The starting design is a 121-residue nanobody, modelled against a PepSY domain-containing protein from Bacillaceae.

Target sequence: MRKNFSILMITFMLLSVIGCEKNNDESIQGIAYASLTRTEQAALSDKHGVVKKVESIPNNATIFNKNYHKDKLYSVTFNGDNPEEKIVIYIDTKTNKKVGMIGGD

Starting nanobody: QWQLVESGGGLVQAGGSLRLSCTASGFKTPIRAMAWYRQTAGNEREWVAFISRNLYTNYAKSVKGRFTISRDNAKNTVYLQMNSLKPEDTAVYYCATDEYTDDGYPSVQYWGQGTPVTVSS

In silico complex, binder last:
């Protein structure tokens, strides 16, 4: 086997590890984006959202499930061109379900 | 039976203003986000503006700074104030809303019949 092939195999392994970490955030982003309506998706300039671990859904949010797992809660922020154009989705990763939102309702 | 009824379209000269209204009635669940779209002949509907029930707003780049979306939740009515109108804004304007399942996922998208807007040079 050539050295270039061995280097490529190592590179694939490293990308797979990085991809797993990215895949967790990308999985959470994907769940959040797919939970948006056609109208909400059309309102976004970028379908990628910023994922953050959070401890609670804020009081100004719509809550779809009050019994979410606080230790598994994430926010996904989808931005428009200015701060007033953002949508925030709250995902419980124990159930992989949308449990709250800001901006879409 | 549900309805979305647009009004306020018409003919206006470039640089002028129009205010569109859309009233929702007969929906079994509270109206959530509402949006305006527009369509020119031979093209797909283009998103124009969005407003959530909590009054968060987004605009298409082509209308930002000229158009303002607002809503009156007590009346289930959304408005589009269109200022500094250009001939390129000529289209049929549609209001839209989405139904959610009980757990907050999308199920159906609803459209009005549209209100025509013509902006003459």
């Amino acid at each position: 086997m050539r050295k270039n092939f061995s280097i490529l195999m190592i590179t694939f392994m490293l990308l797979s590890v990085i991809g797993c970490e990215k895949n967790n955030d990308e999985s959470i982003q994907g769940i959040a984006y797919a939970s948006l309506t056609r109208t909400e998706q059309a309102a976004l300039s970028d379908k990628h959202g910023v994922v953050k671990k959070v401890e609670s859904i804020p009081n100004n949010a719509t809550i779809f499930n009050k019994n979410y797992h606080k230790d598994k809660l994430y926010s996904v922020t989808f931005n428009g061109d200015n701060p007033e154009e953002k949508i925030v989705i709250y995902i419980d990763t124990k159930t992989n379900k949308k449990v709250g939102m800001i901006g879409g309702d | 039976q549900w309805q979305l009824v647009e009004s306020g379209g018409g003919l206006v000269q470039a640089g002028g203003s129009l205010r569109l209204s859309c009233t929702a009635s007969g929906f079994k669940t509270p109206i959530r986000a509402m949006a305006w779209y527009r369509q020119t002949a031979g093209n797909e509907r283009e998103w124009v503006a969005f407003i959530s029930r909590n009054l968060y707003t987004n605009y298409a780049k082509s209308v930002k700074g000229r158009f303002t979306i607002s809503r009156d939740n007590a009346k289930n009515t959304v408005y589009l104030q269109m200022n500094s109108l250009k001939p390129e804004d000529t289209a049929v304007y549609y209001c839209a809303t989405d139904e959610y399942t009980d757990d907050g996922y999308p199920s159906v998208q609803y459209w009005g019949q549209g209100t025509p807007v013509t902006v003459s040079s």

Residues are numbered sequentially along each chain, not by an antibody scheme. Every structure and verdict on binding here comes from computation rather than experiment.

The nanobody's CDR3 loop lies along the target's Ser35 to Glu40 stretch and reaches target Lys98. Binder Trp47 and Phe50 cover the helix carrying target Ala42 and Ala43. CDR2 also meets target Glu85 and the C-terminal tail, whose last residue, Asp105, forms salt bridges with binder Arg32 and Arg53. This is the first working design, and each candidate is built on and compared with the working design of the moment.

## Candidate 1: R53S

R53S, in CDR2, is predicted to be harmless but no help. Serine replaces the salt bridge to target Asp105 with hydrogen bonds, and binder Arg32 makes a similar exchange. The tail appears to accept neutral polar contacts too. The swap is not kept.

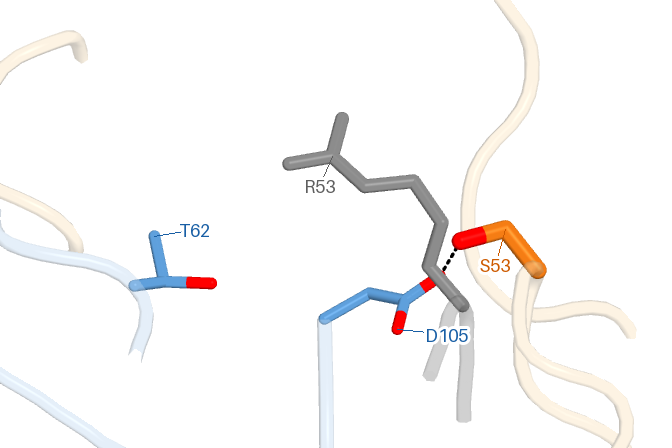
R53S beside target Thr62 and Asp105, with the old side chain gray, the new one orange and target residues blue. Dashes in these pictures mark polar contacts in a single prediction; the text follows the consensus of the predictions, so the two can differ.

## Candidate 2: Y105R

Y105R underperforms in silico. The CDR3 tyrosine rests against target Ser35 and Lys98 and hydrogen-bonds to the lysine's backbone. Arginine finds no lasting contact, plausibly because a flexible, positive side chain is a poor substitute for a ring beside a lysine.

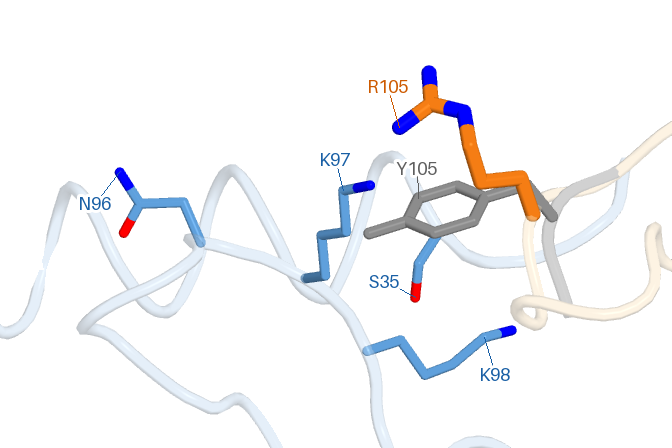
Y105R with target Ser35 and Lys98.

## Candidate 3: N58D+Y105L+P106G

With N58D+Y105L+P106G, the nanobody is far less likely to bind, by the model. Beforehand, its Asn58 meets target Ala43 and Glu85, its Tyr105 meets target Ser35 and Lys98, and its Pro106 nestles against target Ser35, Leu36 and Thr37. The variant cannot be placed reliably, so its contacts are unknown and no single swap can be blamed.

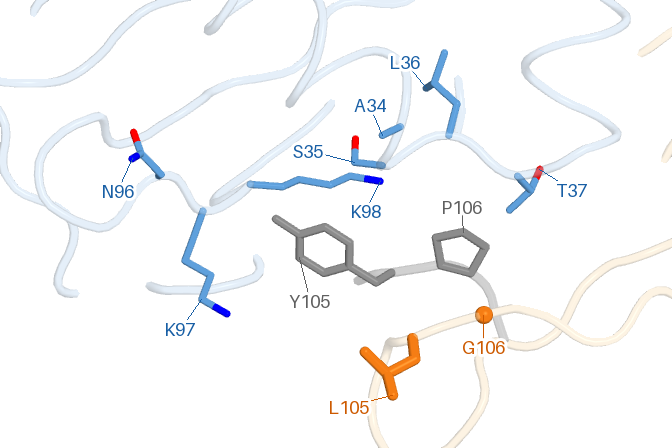
Y105L and P106G laid onto the earlier design's pose, near target Ser35 to Thr37 and Lys98.

## Candidate 4: P106T

P106T alone is predicted to be very harmful. Without the proline against target Ser35 to Thr37, no trustworthy arrangement of the complex emerges. Proline offers a compact nonpolar surface and restricts the backbone, so it may both fit this patch and hold CDR3 in shape.

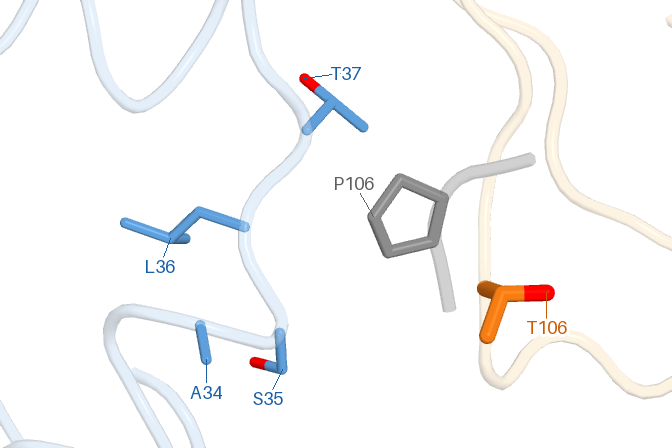
P106T with target Ala34, Ser35, Leu36 and Thr37.

## Candidate 5: Y105T

Y105T is predicted to destabilize the complex. Like arginine, threonine gives up the contacts with target Ser35 and Lys98, while binder Tyr100 picks up target Met101. Since a charged and a neutral replacement both fall short, losing the tyrosine's packing and hydrogen bond is the likely common cause.

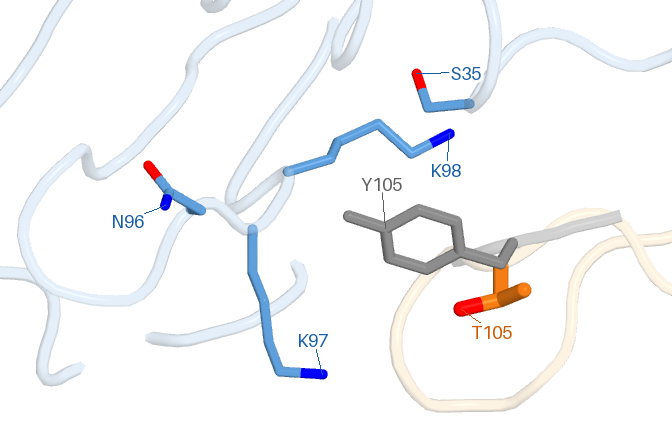
Y105T near target Ser35 and Lys98.

## Candidate 6: Y56R

Y56R outperforms the working design in silico and is carried forward. The CDR2 tyrosine lies against target Ile102 and Gly103, whereas arginine leans on target Glu85 and hydrogen-bonds to the backbone there and at Glu84. A long hydrogen-bond donor seems well suited to this acidic loop, even without a salt bridge.

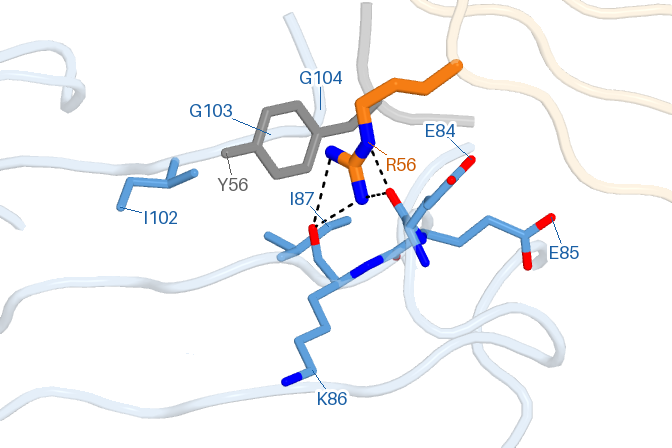
Y56R with target Glu84, Glu85, Ile102 and Gly103.

## Candidate 7: R32A+R56Y+G104F

R32A+R56Y+G104F is predicted to destabilize the complex severely. In CDR1, alanine only grazes target Asp105, where arginine was packed. The restored Tyr56 bonds to the backbone of target Glu85 and Lys86 instead of Glu84 and Glu85. Binder Phe104 keeps the glycine's backbone bond to target Lys98 and adds contact with target Phe64. Removing two arginines near acidic residues may hurt, as may losing a flexible glycine, but the effects cannot be separated.

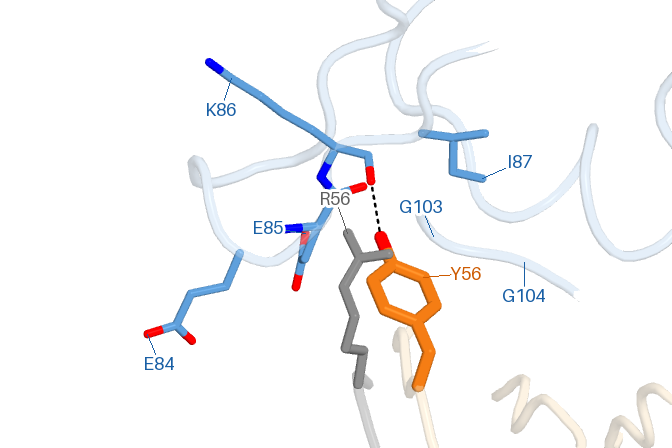
R56Y among target Glu84 to Ile87 and Gly103.

## Candidate 8: S52T

S52T is predicted to be helpful and joins the working design. The CDR2 serine hardly reaches target Asp105, but threonine sits against it and hydrogen-bonds to its backbone. The extra methyl group may make for a snugger fit, apparently outweighing hydrogen bonds lost elsewhere, including that from binder Asn58 to target Ala43.

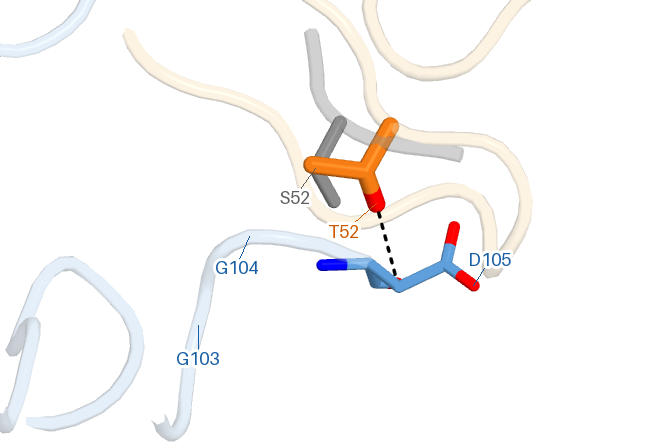
S52T beside target Gly103, Gly104 and Asp105.

## Candidate 9: R32Y+T52R+Y105L

R32Y+T52R+Y105L comes out about level in silico, so the working design stands. Binder Tyr32 retains a bond to the backbone of target Gly104 and adds one to target Glu40. Binder Arg52 leaves target Asp105 for a salt bridge with Glu40 and a bond to Gly103's backbone. Leu105 loses the tyrosine's hold on target Ser35 and Lys98. Gains in CDR1 and CDR2 may be offsetting a loss in CDR3.

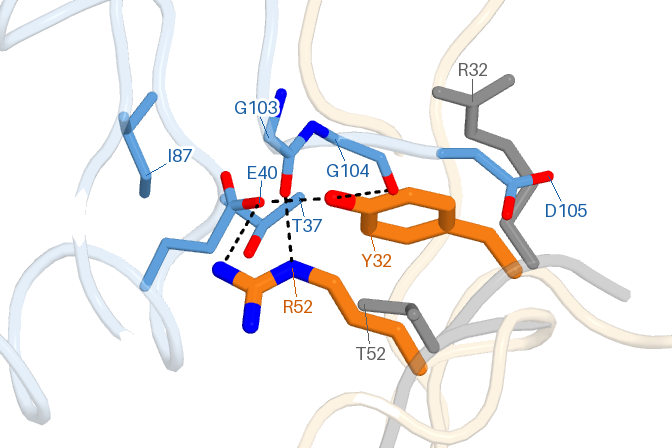
R32Y and T52R with target Glu40 and Gly103 to Asp105.

## Candidate 10: N54Y+N58Y+Q109D

N54Y+N58Y+Q109D makes binding less likely, by the model. Binder Tyr54 still touches target Asp105 but lacks the asparagine's bond to its backbone. Tyr58 spreads from target Glu85 onto Ala43 and Ile87, and Asp109 trades a hydrogen bond to target Thr39 for a salt bridge with Arg38. Binder Arg56 and Asp98 also lose bonds to the target's backbone. With such mixed changes, the contacts do not explain the decline.

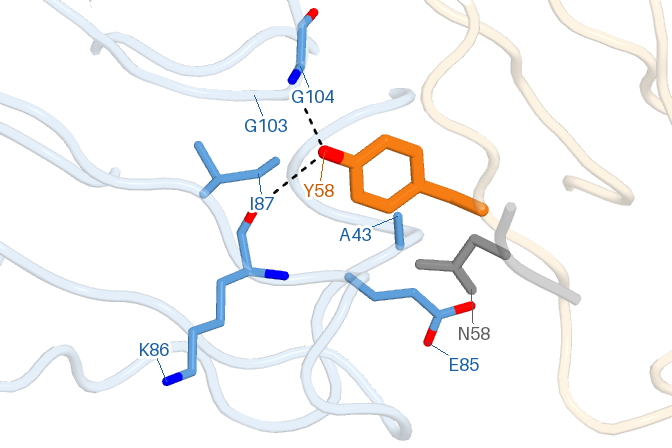
N58Y with target Ala43, Glu85, Lys86 and Ile87.

## Candidate 11: Y100K

Y100K is predicted to be harmful. The CDR3 tyrosine touches target Thr37 and Met101 and hydrogen-bonds to Glu40. Lysine keeps only the Thr37 contact and lands close to target Lys98, so charge repulsion may contribute.

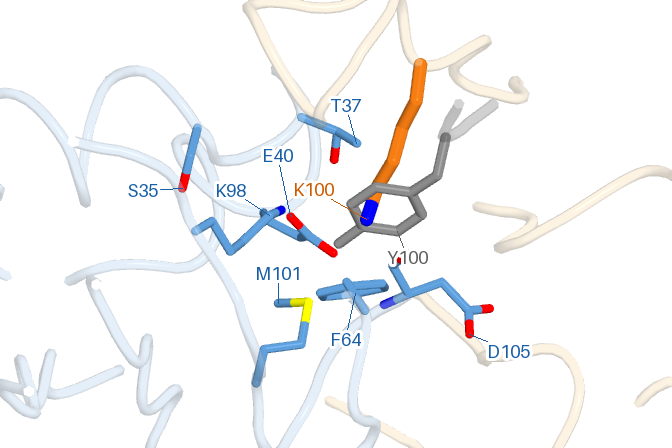
Y100K with target Thr37, Glu40, Lys98 and Met101.

## Candidate 12: R56A+Y100K+D102S

R56A+Y100K+D102S underperforms by a wide margin in silico. None of the new residues stays in touch with the target. Gone are Arg56's bonds to the backbone of target Glu84 and Gly103, Tyr100's contacts with target Thr37, Glu40 and Met101, and Asp102's faint brush with target Phe64. The first two losses look more serious, though the swaps are judged together.

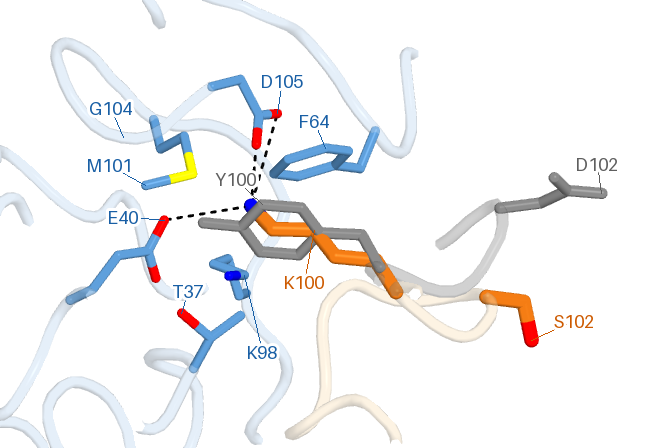
Y100K and D102S near target Thr37, Glu40, Phe64 and Met101.

## Candidate 13: P106Y

By the model, P106Y is much less likely to bind. The proline's seat on target Ser35 to Thr37 gives way to a complex too uncertain to interpret. A large ring, like the small threonine, cannot stand in for it, suggesting that proline's particular shape matters.

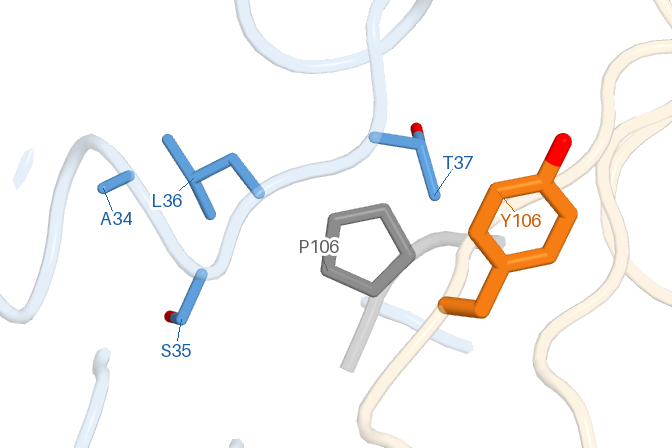
P106Y laid onto the earlier design's pose, beside target Ala34 to Thr37.

## Candidate 14: R32N+N54R+N58F

R32N+N54R+N58F is predicted to stabilize the complex, and all three swaps are kept. Binder Asn32 rests on target Asp105 in place of the arginine's bond to target Gly104. Arg54 still holds the backbone of target Asp105, adds a salt bridge to it, and hydrogen-bonds to target Asn60 and Thr62. Phe58 extends the asparagine's contact with target Glu85 across Ala43, Lys86 and Ile87. Charge pairing and broader nonpolar packing are both plausible gains, but the credit belongs to the set.

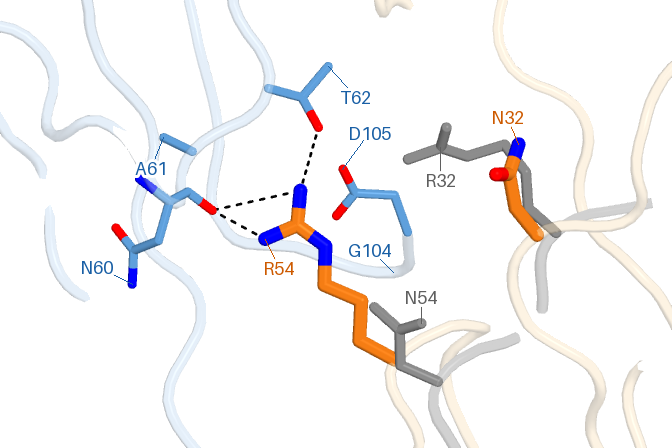
N54R and R32N with target Asn60, Thr62, Gly104 and Asp105.

## Candidate 15: Y59R

Y59R is predicted to make little difference and is not adopted. Both residues hydrogen-bond to target Glu85 through their own backbone, which probably explains why this CDR2 side chain can change.

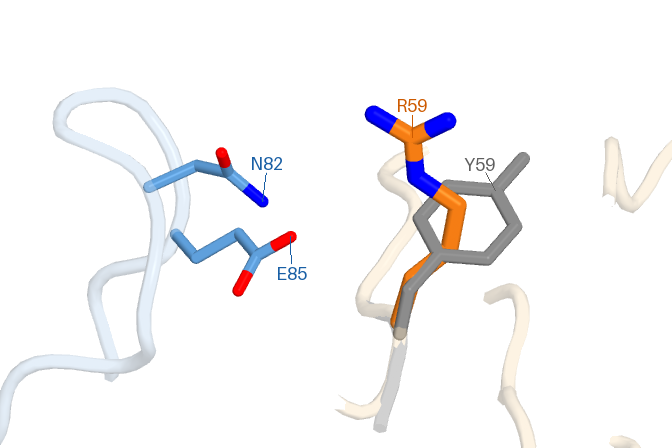
Y59R near target Asn82 and Glu85.

## Candidate 16: Y100K

On the updated working design, Y100K is predicted to be harmless, without a gain that would carry it forward. Lysine again keeps target Thr37, losing Glu40, Met101 and now a bond to target Gly104. This time it shows no close approach to target Lys98, which may be why the same swap costs less.

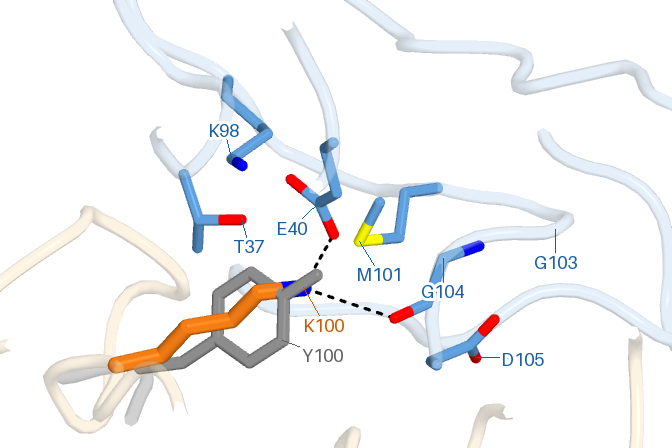
Y100K with target Thr37, Glu40, Met101 and Gly104.

## What this target wants

The best design is candidate 14, which carries R32N+S52T+N54R+Y56R+N58F. It far outperforms the start in silico, and its interface is modelled with confidence.

Final nanobody: QWQLVESGGGLVQAGGSLRLSCTASGFKTPINAMAWYRQTAGNEREWVAFITRRLRTFYAKSVKGRFTISRDNAKNTVYLQMNSLKPEDTAVYYCATDEYTDDGYPSVQYWGQGTPVTVSS

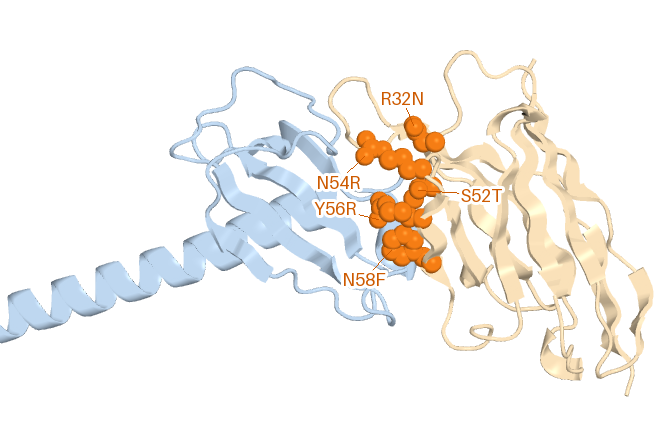
The whole final complex, with the target pale blue, the binder pale orange and side chains that differ from the start as orange spheres.

The predictions favor preserving CDR3's fit along target Ser35 to Thr37 and Lys98: binder Pro106 above all, with Tyr105 beside it. Binder Tyr100 is the safer choice near target Glu40 and Met101, though its importance depends on context. Binder Trp47, Phe50 and Asp98 contact the target's Thr37 to Ala43 stretch but are never varied.

The predicted gains lie mostly in CDR2. The model prefers a compact threonine at binder position 52 against the target's tail, and arginine at 56 to donate hydrogen bonds to the target's backbone. As a group, it also favors binder Asn32 and Arg54 around target Asp105, with Phe58 over target Ala43 and Ile87. Binder positions 53 and 59 each tolerate the one swap tried.

The predictions argue against replacing binder Pro106, stripping the ring from Tyr105, or putting a lysine close to target Lys98. They also disfavor both combinations that remove binder Arg56.